Reading a minibinder's interface, edit by edit

A tyrosine sits on a helix of our target, among lysine, arginine and glutamate neighbours. The target is an Activator of Hsp90 ATPase homologue 1/2-like C-terminal domain-containing protein, and its partner here is an 89-residue minibinder.

Target sequence: MNRQENNTTAISDQEVVSVRVVNAPKELAFKAWTDPQHLQLWWGPKGFTNTFHEFDLKPGGNWRFTMHGPDGTDYPNHSVFVEILKPERLVFDHISGHVFRVTATFEEESPNKTKVTFRMFFESLQDFERSKKYVIEGNEQNFDKLEAELKRMREL

Starting binder: SDEIEEFKEELKEIKEAAEEYYEEYGPYMPPNTREFFKEMIEIMDEFENMDFSGDELEIIKSMLEPALEELMMMILMMMLFFDMPAAAQ

A model of the two together, with the target as the first chain:
């Protein structure tokens, strides 16, 4: 609850924007988002794990995976990549269940610090309004997992 | 106080969301998850209607926070990603 105030500015155009400065060079942060061996380990809120079925990193390529909740519930997911501008931007559309577009951007703050902006755009106003406050907390948990993965990557 | 009222408003909001998803998706939840939703709805309803002090508020928040966080993330994942289970198709 308290973390929500520190990290997100809700934008009135049906977007939730979450920002974190992570302790990694830009190229490493981008790799964490684009290498399935890393992405599958941190994607999703606390307690969620993943099984990737397809990860075709190109415009129009499929990203098919199952998220596993800590309670045993499975969430089949299908997204389609829209844009990959290495190492600065990744865009994909989540098209299974409720539709939203993710834009992730990576801006160098210093040689070993990267500002990661995680932008979620919802086509449905109803989906946006119902989910926005929960999304804020979920994205914070996801960023915590990203930071843990980046720390592991730096130690390899 | 204003903090107690804000907390109860938050509980009511989460409870109502949980009730909606429990009714709609309950048959597709694992049994332990279905019971967790039911128990959390009952607990939130109880505290929404309880009189307590500001000192008690911090204890209650600390006690409930981990379970509320888990519930909220389950609701979020259902809001964003839940589709008909493969067994139902």
């Amino acid at each position: 609850m308290n973390r929500q105030e520190n990290n997100t500015t809700a934008i009135s155009d049906q977007e939730v924007v979450s920002v974190r400065v992570v302790n990694a060079p830009k190229e490493l942060a981008f790799k964490a988002w684009t290498d399935p061996q890393h992405l599958q380990l941190w994607w999703g809120p606390k307690g969620f794990t993943n099984t990737f079925h397809e990860f075709d990193l190109k415009p129009g390529g499929n990203w098919r995976f199952t998220m596993h909740g800590p309670d045993g519930t499975d969430y089949p997911n299908h997204s389609v990549f829209v844009e990959i501008l290495k190492p600065e931007r990744l865009v994909f559309d989540h098209i299974s269940g409720h539709v939203f577009r993710v834009t992730a951007t990576f801006e160098e703050e210093s040689p070993n610090k990267t500002k990661v902006t995680f932008r979620m755009f919802f086509e449905s106003l109803q989906d946006f309004e119902r989910s926005k406050k929960y999304v804020i907390e979920g994205n914070e948990q996801n960023f915590d997992k990203l930071e843990a993965e980046l720390k592991r990557m730096r130690e390899l | 106080s204003d903090e107690i009222e804000e907390f109860k408003e938050e509980l009511k909001e989460i409870k109502e969301a949980a009730e909606e998803y429990y009714e709609e998706y309950g048959p597709y939840m694992p049994p332990n998850t279905r019971e967790f939703f039911k128990e959390m709805i009952e607990i939130m309803d109880e505290f929404e209607n309880m009189d307590f002090s500001g000192d008690e508020l911090e204890i209650i928040k600390s006690m409930l926070e981990p379970a509320l966080e888990e519930l909220m993330m389950m609701i979020l994942m259902m809001m964003l990603f839940f589709d008909m289970p493969a067994a139902a198709q």

The structures are computed and each outcome comes from comparing predicted interfaces, so nothing here is measured.

That tyrosine is the target's Tyr134. The binder lays its third helix across it and reaches nearby loops and strands. Every edit is in the binder, and each variant is compared with the working design, the best so far.

Do T33I and M74L together tend to improve or spoil binding? Result: they are predicted to spoil it. Binder Thr33 hydrogen-bonds to target Asp71, which isoleucine can touch but cannot bond with. Leu74 gives up methionine's contact with the same aspartate, and the binder's first helix loses polar links to target Arg130. Either edit could be responsible.

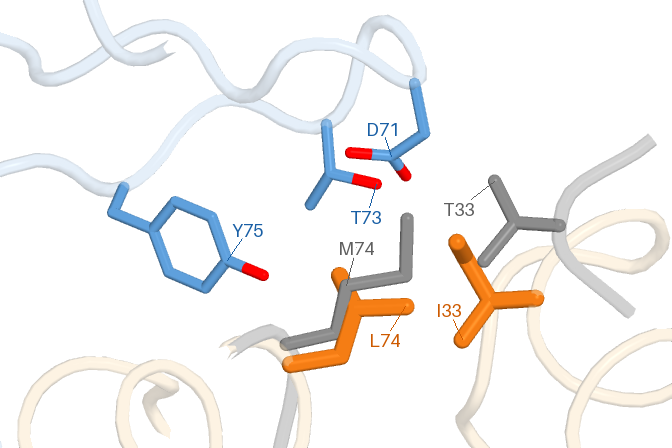
T33I and M74L near target Asp71, Thr73 and Tyr75, with old side chains gray, new ones orange and target residues blue. Throughout, dashed lines are the polar contacts of just the one model drawn; only those that persist from model to model count as bonds in the text.

Is M79F likely to strengthen binding? Result: yes, the prediction improves, and M79F joins the working design. Phenylalanine keeps the backbone hydrogen bond to target His98 and the packing on Arg130 and Ser131, while trading Tyr134 for contacts with His98 and Asp127. The rigid ring may fill this spot better than flexible methionine.

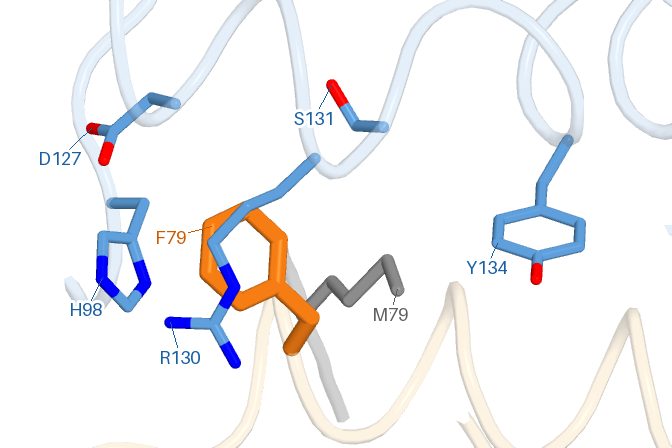
M79F beside target His98, Asp127, Arg130, Ser131 and Tyr134.

If we keep only improvements, does E24Q with F79T qualify? Result: it doesn't; predicted binding goes down. Neutral glutamine loses binder Glu24's salt bridge to target Arg130. Little Thr79 retains the backbone bond to target His98 but none of the ring's packing. Both losses plausibly matter.

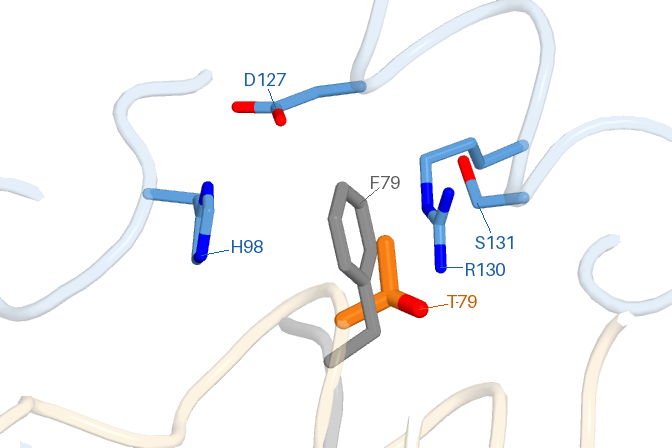
F79T beside target His98, Asp127, Arg130 and Ser131.

How does A17G with M73I compare with the working design? Result: it is predicted to outperform it, and both edits carry forward. Binder position 17, in the first helix, only grazes target Tyr134 before and after. Ile73 keeps target Glu137 and Gln141, leaves Gly138 and picks up Pro45 and Phe48. A branched hydrocarbon seems suited to those nonpolar loop residues, though the edits are not tested separately.

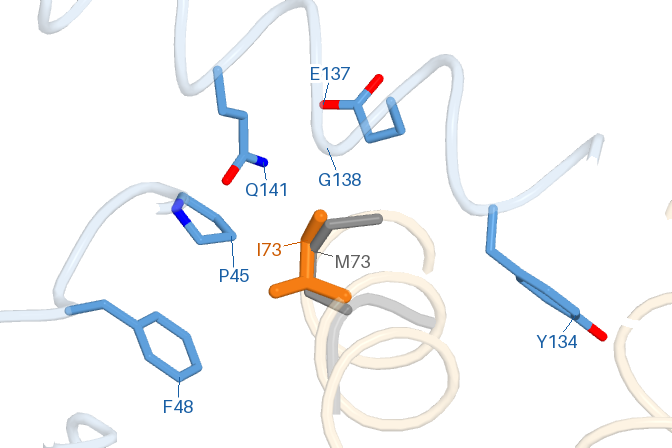
M73I near target Pro45, Phe48, Glu137, Gly138 and Gln141.

What consequence do M72F and M77L have? Result: predicted binding becomes much weaker. Binder Met72 rests on target Tyr134, while Met77 reaches Pro45, Phe48, Met67 and Tyr75. The replacements are also hydrophobic, yet the complex can no longer be modelled with confidence. Shape may matter here, but we have no reliable new contacts to inspect.

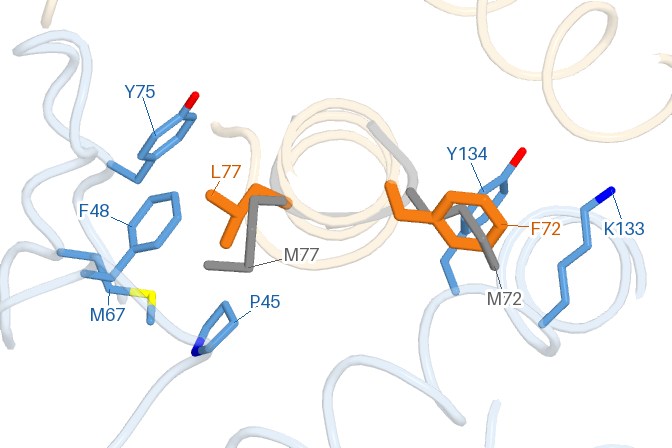
M72F and M77L near target Phe48, Met67, Tyr75 and Tyr134.

What happens when the binder carries L76K and L80E? Result: expected binding deteriorates sharply. Binder Leu76 covers target Tyr134 and Val135, and Leu80 lies against Ser131. No trustworthy arrangement emerges for the variant. Burying charges is costly because they must shed water, which may be the trouble here.

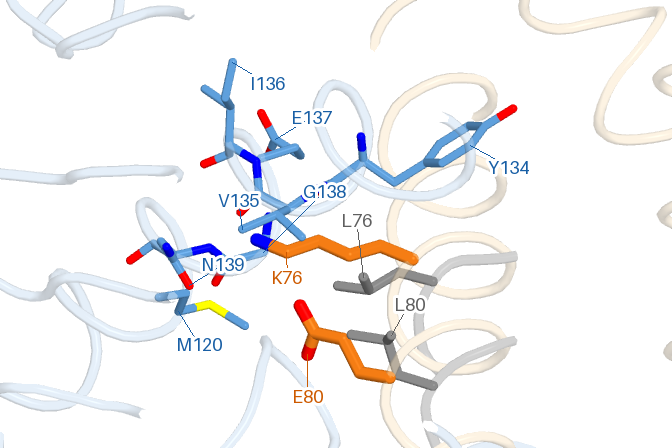
L76K and L80E laid onto the earlier design's pose, near target Met120, Tyr134, Val135 and Gly138.

Do E24A and I73M tend to help or hurt? Result: they hurt greatly in the prediction. Ala24 cannot form the salt bridge to target Arg130, and Met73 exchanges target Phe48 for Gly138. An electrostatic link and a hydrophobic contact vanish together, so we cannot divide the blame.

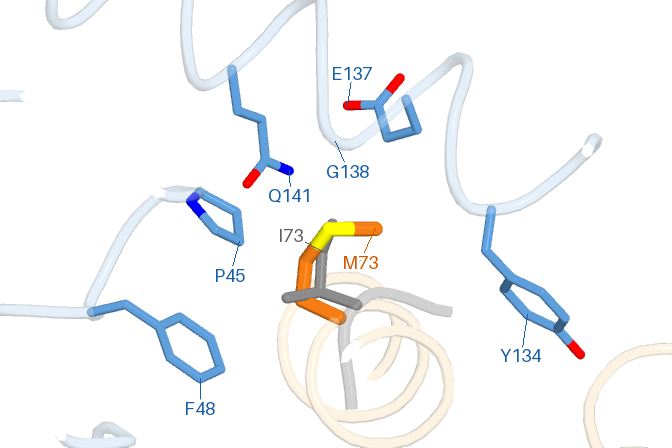
I73M near target Pro45, Phe48, Glu137 and Gly138.

Is M78Y likely to strengthen binding? Result: no, it is predicted to weaken it greatly. Binder Met78 packs against Tyr75 on a target strand, which the new tyrosine hardly reaches. Binder Phe81 loses Tyr75 too, and Phe82 loses target Thr73. The stiff ring probably unsettles its neighbours.

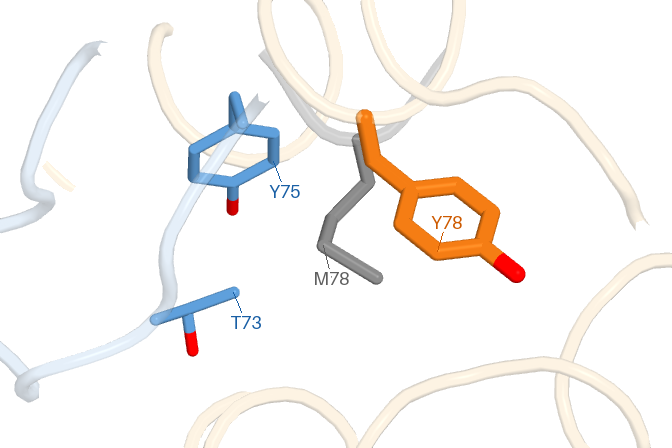
M78Y beside target Thr73 and Tyr75.

Does I73M with F79M qualify as an improvement? Result: it doesn't; computed binding falls a long way. With both starting methionines restored, binder position 73 loses target Phe48, and position 79 swaps its packing on His98 and Asp127 for Tyr134. Gly17 is still present, so it evidently cannot sustain the earlier gains alone.

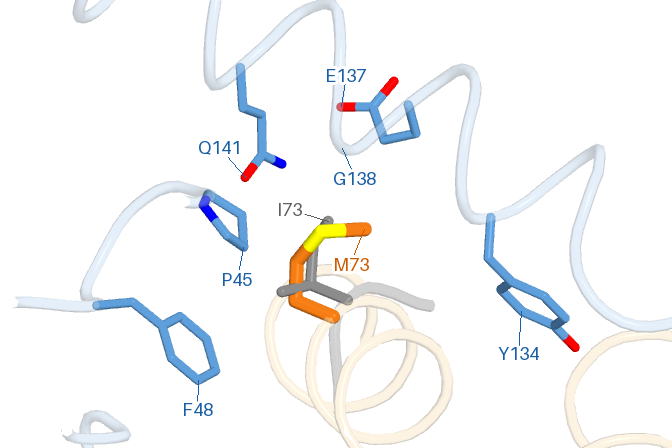
I73M near target Pro45, Phe48, Gly138 and Gln141.

How does P27E measure up against the working design? Result: the two are predicted to be about level, and Pro27 stays. Neither proline nor glutamate at this end of the binder's first helix makes lasting contact with the target, so the new charge has no obvious partner.

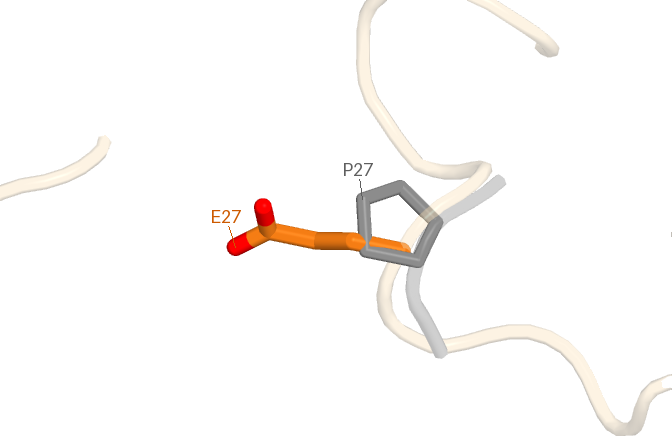
P27E, with no target residue close enough to be drawn.

What follows from I73S and F82E? Result: modelled binding becomes far weaker. Small, polar Ser73 keeps only target Pro45, losing Phe48, Glu137 and Gln141. In the loop after the binder's third helix, Glu82 abandons phenylalanine's packing on target Thr73 and Tyr75. A new salt bridge from binder Glu69 to target Lys46 apparently cannot repay that.

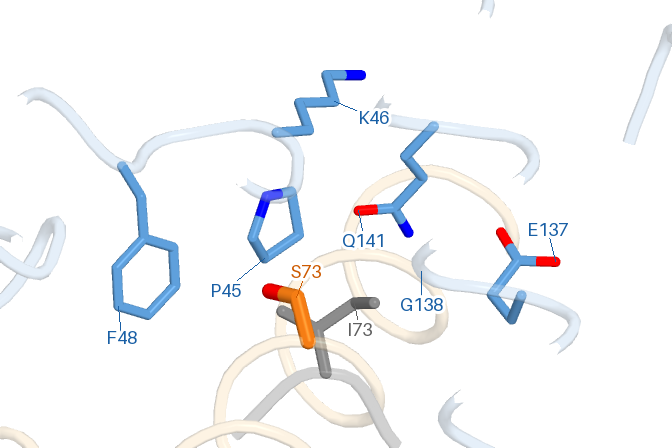
I73S near target Pro45, Lys46, Phe48, Glu137 and Gln141.

What happens with Y21V and F79L? Result: predicted binding improves greatly, and both enter the working design. Val21 gives up tyrosine's contact with target Arg130. Leu79 keeps the backbone bond to target His98 and packs on Arg130, Ser131 and Tyr134. Elsewhere, binder Glu69 gains a salt bridge to target Arg3, and binder Glu13 and Met72 pack on target Lys133, although Leu80 loses its own backbone bond to His98. The smaller side chains may let the helices settle differently, but neither edit earns the credit alone.

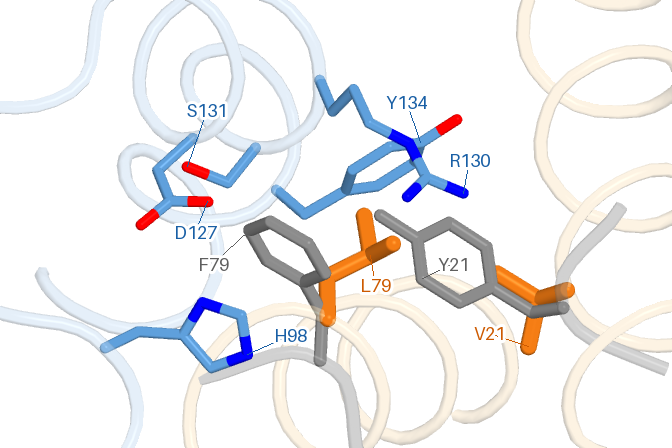
Y21V and F79L near target His98, Asp127, Arg130, Ser131 and Tyr134.

Do E65Y and L79A tend to improve or spoil binding? Result: the prediction is that they spoil it. Binder Glu65 merely brushes target Met1, and tyrosine finds no stable partner. Ala79 holds the His98 backbone bond and Arg130 but loses target Ser131 and Tyr134. As with threonine, a short side chain seems to leave this spot underfilled.

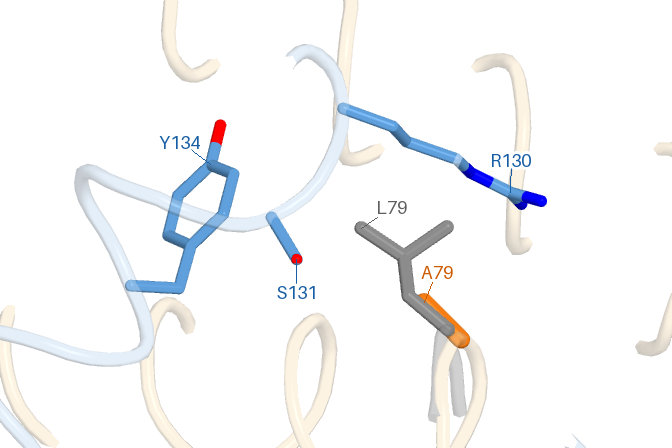
L79A beside target Arg130, Ser131 and Tyr134.

Are M72Q and M77V likely to strengthen binding? Result: no, they are expected to weaken it. Gln72 keeps target Tyr134 but loses Lys133 and Glu137. Val77 touches target Phe48 and Tyr75 but no longer Met67. Binder Glu13's salt bridge to Lys133 also goes. Methionine's long, flexible, nonpolar chain may be useful at either position.

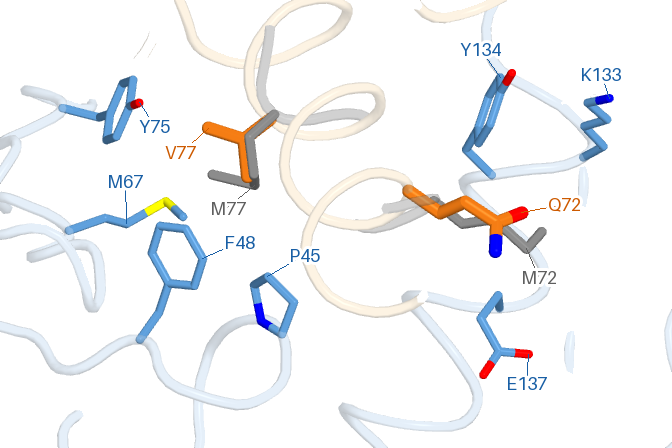
M72Q and M77V near target Phe48, Met67, Tyr75, Lys133, Tyr134 and Glu137.

Does P30R with L76Y make the cut? Result: it doesn't; predicted binding declines. In a binder loop, Arg30 replaces proline's packing on target Asp71 with a hydrogen bond to its backbone. Tyr76 keeps target Tyr134 and Val135 and adds Pro45 and Gly138. Yet the Arg3 salt bridge and packing on target Lys133 disappear, perhaps because the added bulk shifts the binder.

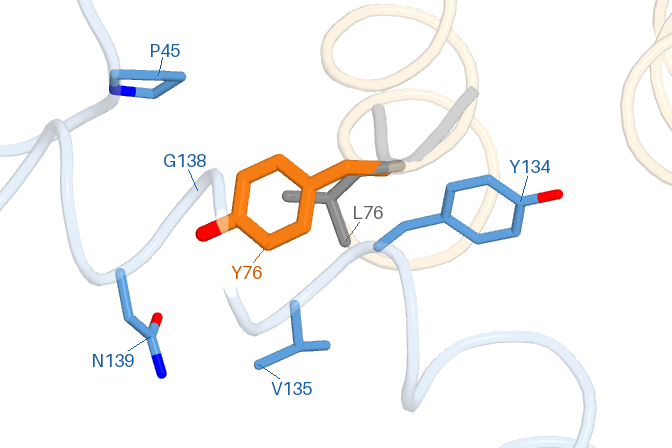
L76Y near target Pro45, Tyr134, Val135 and Gly138.

How do F82V and D83S fare against the working design? Result: they are predicted to underperform it. Val82 still touches target Tyr75, and Ser83 gains a hydrogen bond to the backbone of target Gly97, which aspartate only skimmed. These local contacts do not explain the decline, though links to target Arg3 and Lys133 are again lost.

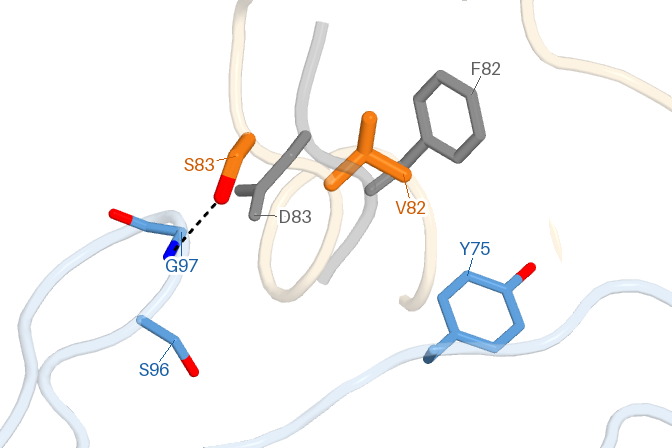
F82V and D83S near target Tyr75, Ser96 and Gly97.

What consequence do I14S and F81Y have? Result: computed binding becomes weaker. Binder position 14 has only glancing contacts either way. Tyr81 keeps phenylalanine's target partners, Met67, Tyr75, His94 and Phe100, and adds Asn77. Burying a hydroxyl may cost something, or serine may loosen the binder's first helix; the contacts cannot decide.

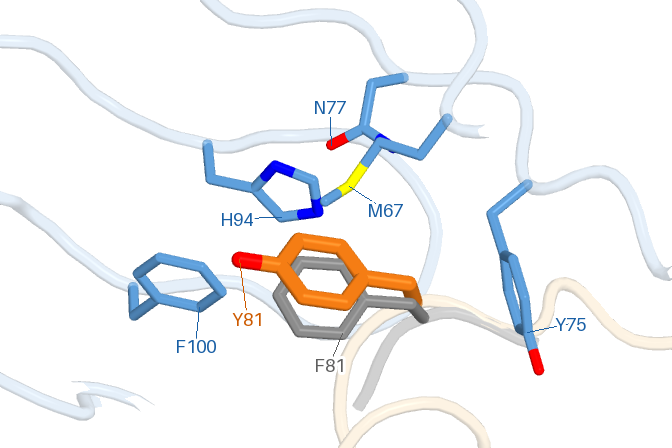
F81Y among target Met67, Tyr75, Asn77, His94 and Phe100.

What happens when the binder carries I73M and L76F? Result: predicted binding deteriorates greatly. Met73 once more loses target Phe48. Phe76, like tyrosine before it, adds target Pro45 and Gly138 to leucine's contacts, and the Arg3 salt bridge goes. Both new side chains touch Pro45 and Gly138, so crowding is a possibility.

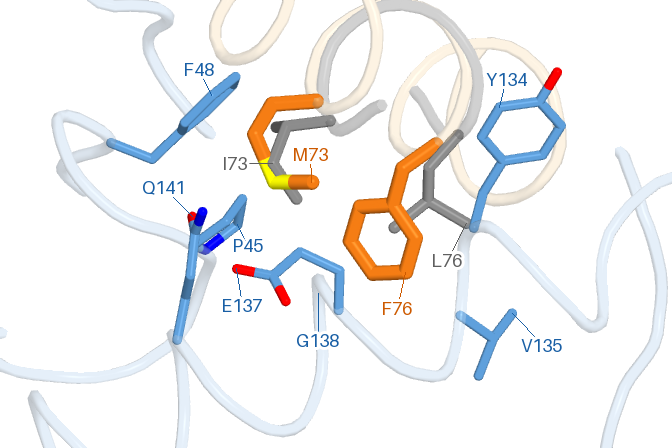
I73M and L76F near target Pro45, Phe48, Tyr134, Val135 and Gly138.

The best design overall therefore carries A17G, Y21V, M73I and M79L, the last reached by way of phenylalanine. Its interface is confidently modelled, and it is predicted to bind far better than the start.

Final binder: SDEIEEFKEELKEIKEGAEEVYEEYGPYMPPNTREFFKEMIEIMDEFENMDFSGDELEIIKSMLEPALEELMIMILMMLLFFDMPAAAQ

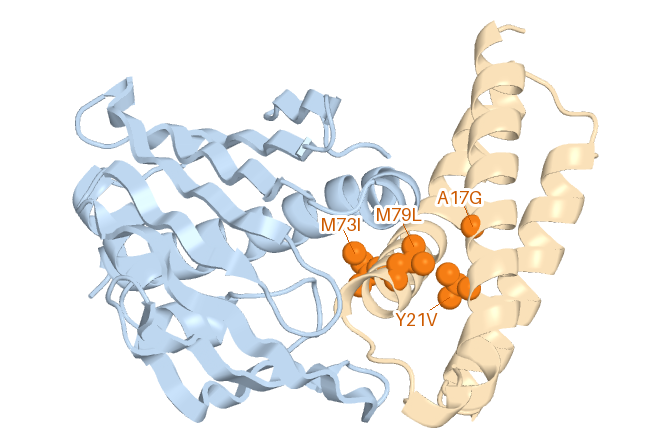
The final complex, with the target pale blue, the binder pale orange and side chains that differ from the start as orange spheres.

What does this target want? The predictions favor a hydrophobic third helix with carefully sized side chains. Binder Ile73 reaches target Pro45 and Phe48, Met72 and Leu76 cover Tyr134, and Met77 and Phe81 meet Met67 and Tyr75, with Phe82 alongside. Position 79 does best as leucine, paired with Val21, packing on target Arg130, Ser131 and Tyr134 while its backbone bonds to His98. Leu80 lies against target Ser131 and Phe122.

Around the rim, they favor binder glutamates at 13, 24 and 69, facing target Lys133, Arg130 and Arg3, and Thr33 bonded to target Asp71. They disfavor tyrosine at 78 and, with the caution that these came in paired edits, methionine or serine at 73, short side chains at 79, rings at 76, and charges at 76, 80 or 82. Added contacts alone do not promise a better prediction.